# Mutating a minibinder against a Nocardia helix-turn-helix protein

The target is a helix-turn-helix protein from Nocardia, possibly just one domain of it. Its binding site spans helices, loops and short strands, and offers arginines, threonines and exposed backbone groups.

Target sequence: MHLGTGAEGPRTTTTADEAAGAGQLAERQRLGELIRDARERAGLSKRAAARRAGISEGRWRQLEDGYEQAHGRRTPANATRATLVRMAQAISLPPAELLRAAGFAPDSAAEVVDVTGLRPDEVARVREFVRFLRYERAALQR

The starting binder has 63 residues, arranged as two helices joined by a loop: SEAMIRLLRGFAAFLRLRIAETRRQVEDARRRGRPGYAEDYGSDLRELQAILRAVQEMIRALQ

Computed backbone of the complex, before any changes:
Amino acid sequence: MHLGTGAEGPRTTTTADEAAGAGQLAERQRLGELIRDARERAGLSKRAAARRAGISEGRWRQLEDGYEQAHGRRTPANATRATLVRMAQAISLPPAELLRAAGFAPDSAAEVVDVTGLRPDEVARVREFVRFLRYERAALQR
Amino acid sequence: SEAMIRLLRGFAAFLRLRIAETRRQVEDARRRGRPGYAEDYGSDLRELQAILRAVQEMIRALQ
């Protein structure tokens, strides 16, 4: 089953992960600046951009700020690949650029499907159908 | 056409697998204290459910 591949954030923390978390916090703040700059160039409020991306304004704000707060502590605000793609589309930033900035490996198998003129919900349908076709091909090879 | 209905039914079945996996990811993110990931997977879940609904309507229209 090839469902749900994506880079989730760090797993359960350790002392070494705490030190790495401080470094990642700075990296997430730089990523957040890229997001904010693109949103402002698109002329969108956080609320409007979040609505387009299908996430809460609070979640959008966390990702722009680069951190989440829990128990008085700031931790890096990591997002799933899918959320970053939706955010990039919402603010007319190329998804590959945002994914690269977030540290995701480039998709070397990128046969480009032209989705120009499609709504975000239509793009989501195309994306999932491509995943479906890949799943069927893998099943036939078993 | 029956070929199109068969294709869409396969897609609907795949979407149900994706939905089940995504529900588990929401729950796992919550258990691990990762509310940001839980919200992200929750967004994925809502999107998948909307797509499944649209596919089911297409199947009904072709029957």

Every structure and binding outcome described here is computed, with nothing measured in a lab.

At the start, the binder's second helix sets Asp40, Asp44 and Glu47 against the target's Arg59, Arg86 and Arg127. Its first helix lays hydrophobic side chains on the target's Phe129, Phe132 and Tyr135. Each round mutates the running best, the top design so far.

## Round 1: Pro35→Ile

What happens when isoleucine replaces the proline that opens the binder's second helix? Computed binding stays about level, and the starting design remains the running best. Pro35 only grazes the target's Glu68, so there may be little to lose, though the variant's position on the target is uncertain.

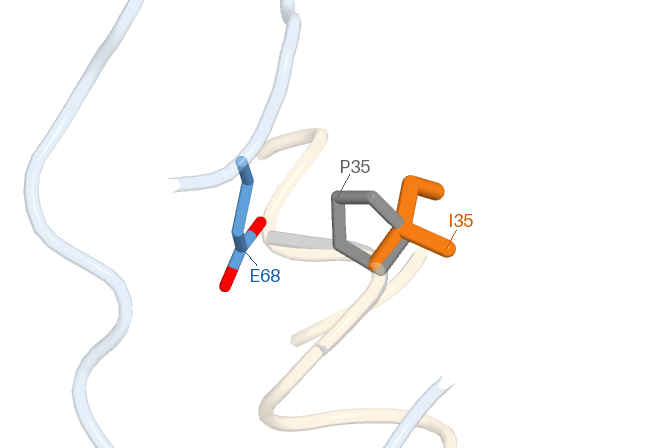
Pro35→Ile beside target Glu68, with the old side chain gray, the new one orange and the target's residues blue. Here and below, any dashes link polar atoms that lie close in one sampled model; some don't hold up in repeat predictions, and the text doesn't count them.

## Round 2: Glu39→Leu

How does leucine fare in place of this second-helix glutamate? It is predicted to be harmless, but is not adopted. Glu39 hydrogen-bonds to the side chain and backbone of target Ser56 and rests against Arg59. Leucine merely brushes that arginine, which suggests the serine bonds are dispensable.

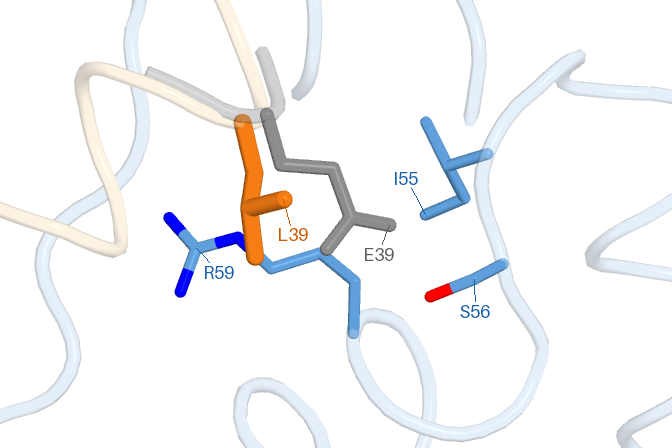
Glu39→Leu with target Ile55, Ser56 and Arg59.

## Round 3: Phe14→Tyr, Gly36→Ser, Ile51→Arg and Ala54→Ser

What comes of making both helices more polar? The variant roughly ties the running best in silico and is set aside. Beforehand, Phe14 sits against target Leu3, Arg131, Phe132 and Tyr135, and Gly36 makes a backbone hydrogen bond to target Arg59. Ile51 meets target Ala124, Arg125 and Glu128, with the binder's Ala54 at the fringe. The variant cannot be placed reliably, so contacts do not explain the tie.

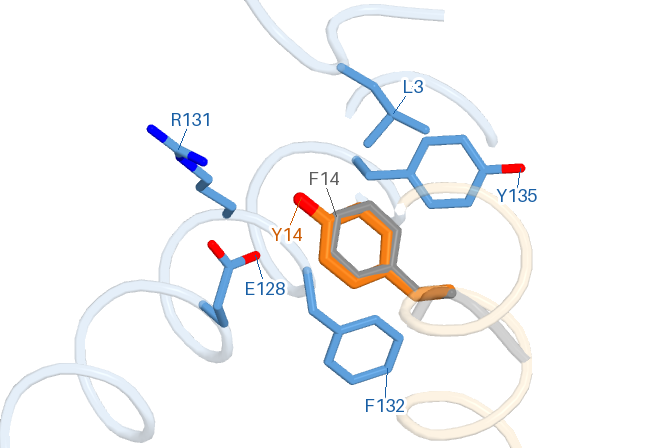
Phe14→Tyr, laid onto the earlier design's pose, with target Leu3, Arg131, Phe132 and Tyr135.

## Round 4: Gly10→Met

Does a long side chain at this first-helix glycine make a difference? Computed binding hardly moves, so glycine stays. Methionine settles against the target's Phe132, which glycine scarcely reaches. Methionine generally pairs well with aromatic rings, but this added contact brings no clear predicted benefit.

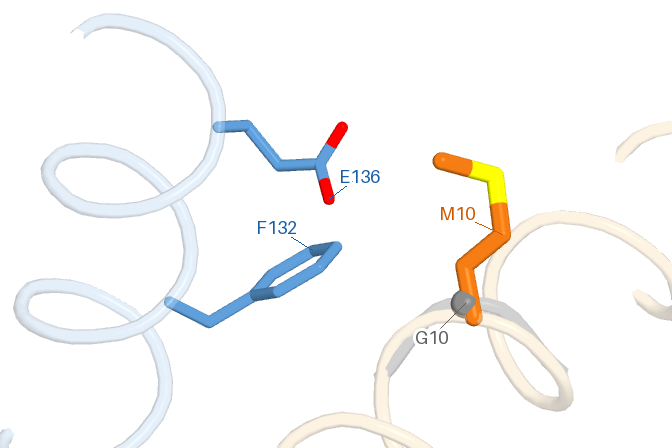
Gly10→Met with target Phe132 and Glu136.

## Round 5: Arg32→Lys

What about trading one positive residue for another at the end of the first helix? The swap is predicted to be neutral and is not kept. Neither residue holds a lasting contact with the target here, and the charge is preserved.

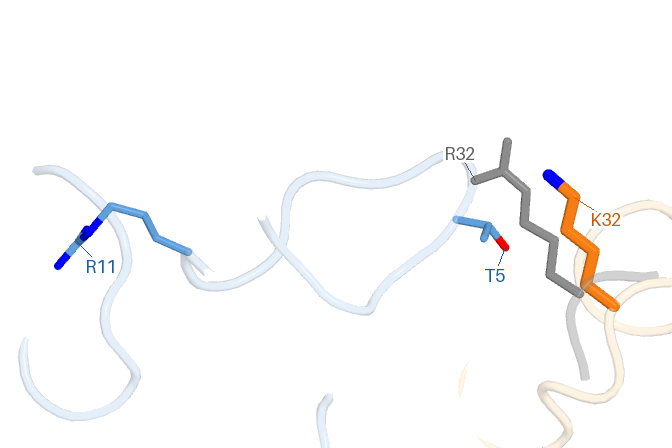
Arg32→Lys with target Thr5 and Arg11.

## Round 6: Glu21→Gln, Asp40→Thr, Ser43→Ile and Glu47→Leu

How does the binder respond when three acids and a serine are replaced? Computed binding goes down, and the starting design stands. Glu21, on the first helix, only skims target Leu3 and Gly4, but the others are well connected on the second. Asp40 forms a salt bridge with target Arg59 and hydrogen bonds with Thr83 and the Thr80 backbone. Ser43 bonds to the backbone of target Gly54, and Glu47 pairs with target Arg86 and Arg127.

The variant has no dependable pose. Stripping this polar network is a likely cause, though no single mutation can be blamed.

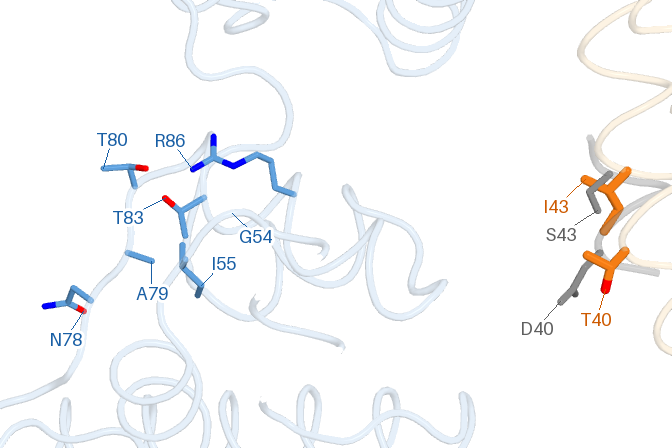
Asp40→Thr and Ser43→Ile with target Gly54, Thr80, Thr83 and Arg86.

## Round 7: Tyr37→Lys

What if lysine replaces the aromatic ring early in the second helix? Computed binding goes up sharply, making this the running best. Tyrosine lies against target Gly9, Asn78, Ala79 and Thr80. Lysine keeps the Thr80 contact and donates a hydrogen bond to the Asn78 backbone.

Its neighbors adjust too. Ser43 gains a hydrogen bond to target Arg86, and Asp44 one to target Thr80, while Asp40 meets target Ala79 and loses its bond to Thr83. A slim, flexible donor plausibly suits this target loop better than a ring, letting the helix seat more closely.

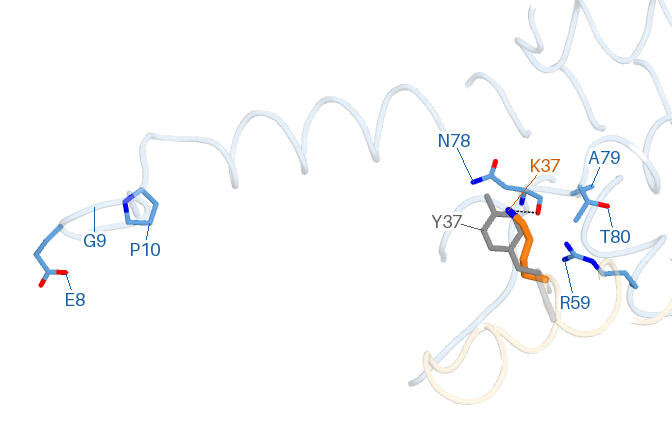
Tyr37→Lys with target Gly9, Asn78, Ala79 and Thr80.

## Round 8: Arg34→Tyr

How does tyrosine do in the binder's connecting loop? It is predicted to be helpful, and joins Lys37 in the running best. Arginine has no stable partner on the target, whereas tyrosine lies against Ala70 and His71. The binder's Arg32 also gains a backbone hydrogen bond to that histidine, and Asp44 now touches target Ala82. The flat ring seems to give the loop a foothold of its own.

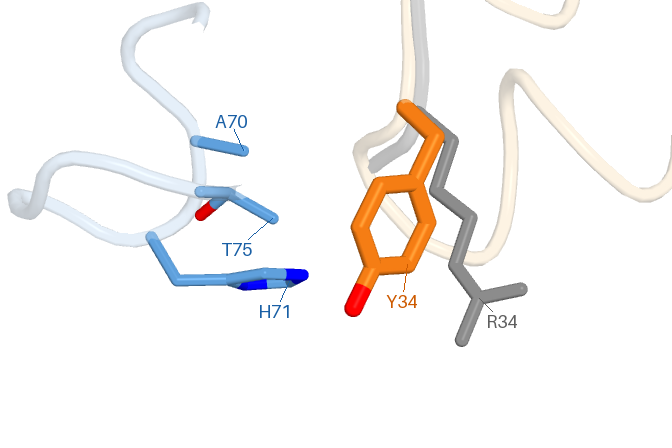
Arg34→Tyr with target Ala70, His71 and Thr75.

## Round 9: Lys37→Pro

What does proline do at position 37, in the second helix's first turn? It underperforms in silico, so lysine stays. Proline has no hydrogen to donate to the backbone of target Asn78, and makes only glancing contact with that residue, Arg59 and Glu68. The lost bond and shorter reach probably account for the drop.

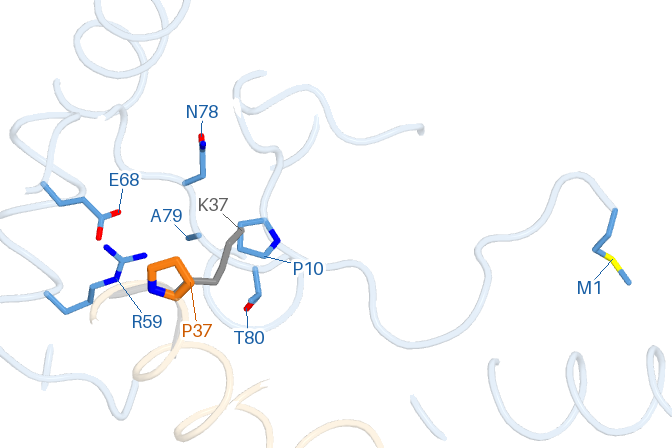
Lys37→Pro with target Arg59, Glu68 and Asn78.

## Round 10: Phe11→Trp, Leu17→Asn, Arg18→Lys and Tyr34→Trp

What follows from three first-helix mutations and a larger ring in the loop? Computed binding is essentially unchanged, and none is carried forward. The binder shifts, with Trp11 meeting target Val126, Phe129 and Leu133 in place of phenylalanine's Glu128, Phe129 and Phe132. Asn17 loses a faint contact with target Tyr135, and Lys18 lacks arginine's salt bridge to target Glu128.

Trp34 still covers target Ala70 and His71. Effects could cancel, but the first helix looks adaptable, and the loop appears to accept another aromatic.

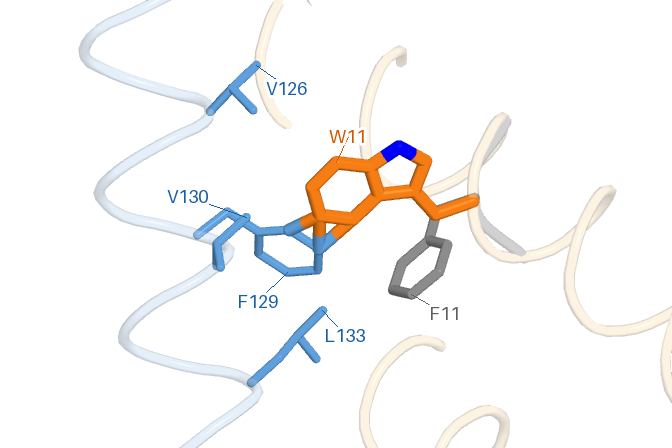
Phe11→Trp, with the old binder laid onto the new pose, beside target Val126, Phe129, Val130 and Leu133.

## Round 11: Leu15→Val, Gly36→Leu, Glu39→Met and Met58→Phe

How do these hydrophobic replacements across both helices play out? Computed binding goes down steeply, and the set is discarded. In the running best, Leu15 touches target Glu128, Met58 grazes target Arg125, and Glu39 bonds to target Ser56. Gly36 makes backbone hydrogen bonds to target Arg59 and Glu68.

No trustworthy pose emerges for the variant. Leucine may crowd the close approach at position 36, where the smaller serine was part of a neutral set, but that mutation is never tested alone.

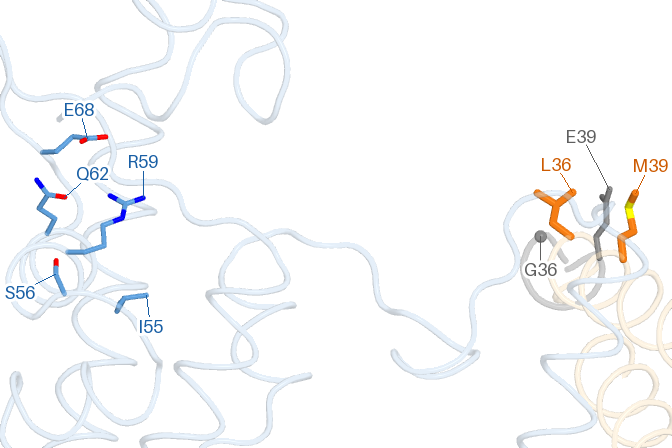
Gly36→Leu and Glu39→Met with target Ser56, Arg59, Gln62 and Glu68.

## Round 12: Tyr34→Asn

What happens with a small amide in place of the loop's ring? The mutation is predicted to be harmful, and tyrosine is retained. Asparagine gives up target Ala70 and His71 for a marginal contact with Glu68. Hydrogen bonds from the binder's Arg32, Gly36 and Lys37 to target His71, Glu68 and Asn78 also disappear, although Asp40 gains a backbone bond to target Thr83. The ring may therefore help position the whole turn.

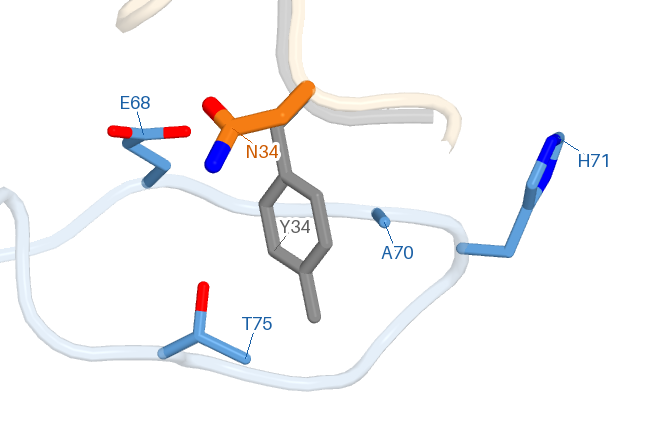
Tyr34→Asn with target Glu68, Ala70 and His71.

## Round 13: Ala3→Glu, Phe14→Leu, Glu47→Gln and Leu48→Phe

Where do two mutations in each helix lead? The variant outperforms the running best in silico, and all four are carried forward. Position 3 stays clear of the target. Leu14 leaves phenylalanine's contacts with target Arg131, Phe132 and Tyr135 and just reaches Val126. Gln47 trades salt bridges with target Arg86 and Arg127 for a hydrogen bond to Arg86. Position 48 moves from target Glu128 to a light touch on Ala82.

As the binder shifts, its Asp40, Ser43 and Asp44 all gain hydrogen bonds to target Thr83. This reseating may outweigh the lost packing, but the credit belongs to the set.

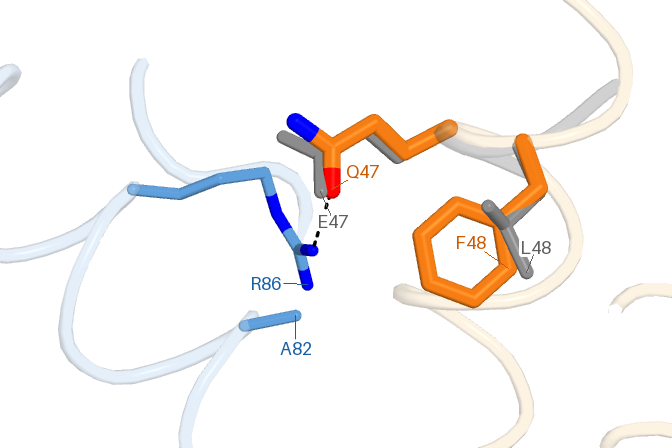
Glu47→Gln and Leu48→Phe, with the old binder laid onto the new pose, beside target Ala82 and Arg86.

## Round 14: Ser43→Leu

What does leucine do in place of this second-helix serine? Computed binding goes down by a wide margin, so serine remains. Its hydroxyl bonds to target Thr83 and Arg86, which leucine's side chain cannot do. The variant's placement is unresolved, but a bulky hydrocarbon probably fits poorly in this polar spot, consistent with the set containing isoleucine in round 6.

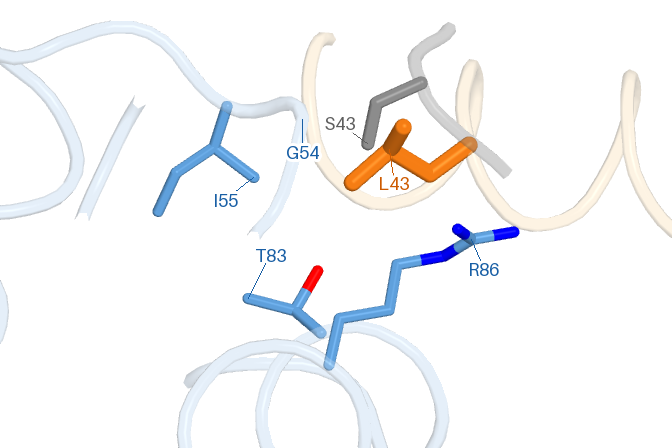
Ser43→Leu with target Gly54, Ile55, Thr83 and Arg86.

## Round 15: Arg6→Met, Glu21→Ala, Tyr34→Leu and Lys37→Arg

What if the first helix and the region around the loop change together? The combination is predicted to be very harmful and is dropped. Leu34 retains only a trace of tyrosine's contact with target His71. Arg37 brushes target Arg59 and Asn78 without lysine's hydrogen bond.

In the shifted pose, two previously idle positions find partners: Met6 meets target Phe132, and Ala21 skims target Gly117 and Leu118. These and other first-helix gains apparently cannot offset the losses near the loop, though individual effects are unknown.

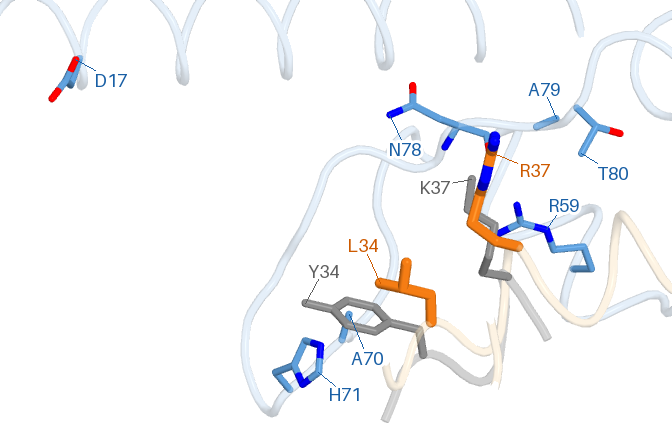
Lys37→Arg and Tyr34→Leu with target Arg59, Ala70, His71 and Asn78.

## Round 16: Asp28→Ser

Does removing a negative charge late in the first helix matter? Computed binding holds about steady, and the running best is unchanged. The pose moves, but neither aspartate nor serine consistently engages the target.

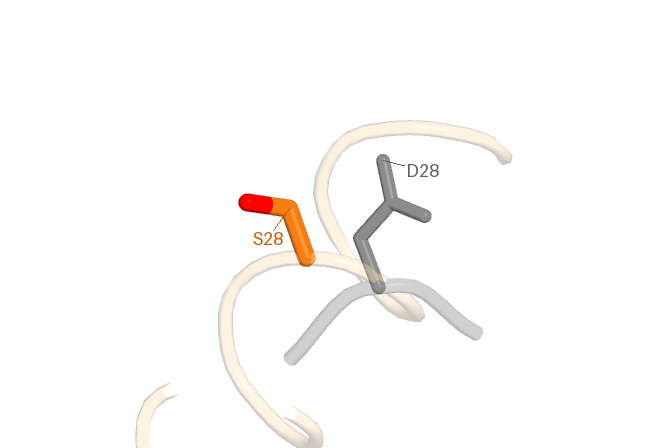
Asp28→Ser, with no target residue close enough to draw.

## Round 17: Arg32→Leu

How does leucine compare with arginine just before the loop? The two perform about equally in silico, and arginine stays. Both make the backbone hydrogen bond to target His71, which may explain why the side chain matters little. A shift also brings the binder's Met4 and Leu7 against target Phe132 and Glu128, without evident benefit.

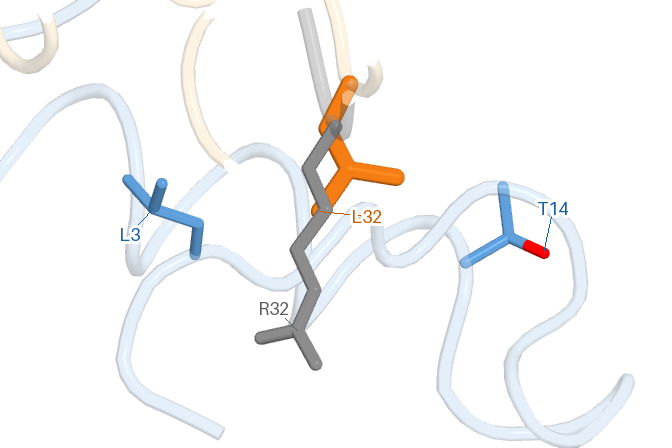
Arg32→Leu with target Leu3 and Thr14.

## The resulting design

The overall best is the design from round 13: SEEMIRLLRGFAALLRLRIAETRRQVEDARRRGYPGKAEDYGSDLRQFQAILRAVQEMIRALQ

It carries Ala3→Glu, Phe14→Leu, Arg34→Tyr, Tyr37→Lys, Glu47→Gln and Leu48→Phe, and far outperforms the starting binder in silico. Its interface is confidently predicted and runs from binder Arg32 to Gln47.

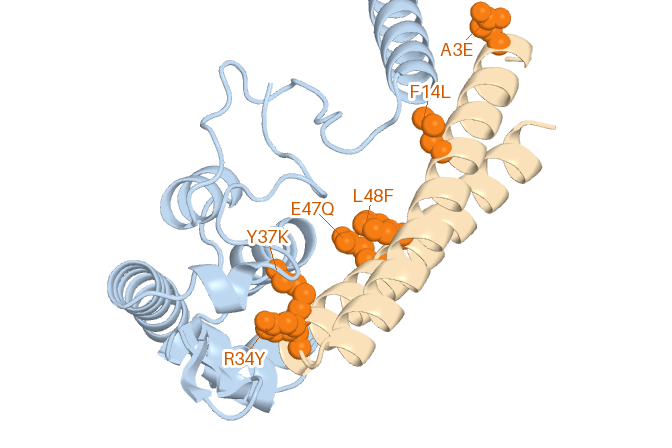
The whole final complex, with the target pale blue, the binder pale orange and side chains that differ from the start as orange spheres.

## What this target wants from a binder

The predictions favor a polar face on the second helix. Aspartates at binder positions 40 and 44 pair with target Arg59 and Arg86 and bond to Thr80 and Thr83, although neither aspartate is tested alone. Position 43 favors a small hydrogen-bonding residue such as serine, and glutamine at 47 can engage target Arg86 without a charge.

Around the loop, they favor an aromatic ring at 34 against target Ala70 and His71, lysine at 37 reaching the backbone of target Asn78, and probably a small residue at 36. The side chains at 28, 32 and 39 look more forgiving.

The changes to avoid, by these predictions, are hydrophobic bulk at 43 and possibly 36, wholesale removal of the second helix's acids, and loss of the ring at 34 or the hydrogen bond at 37. Extra hydrophobic contact from the first helix shows little sign of raising computed binding.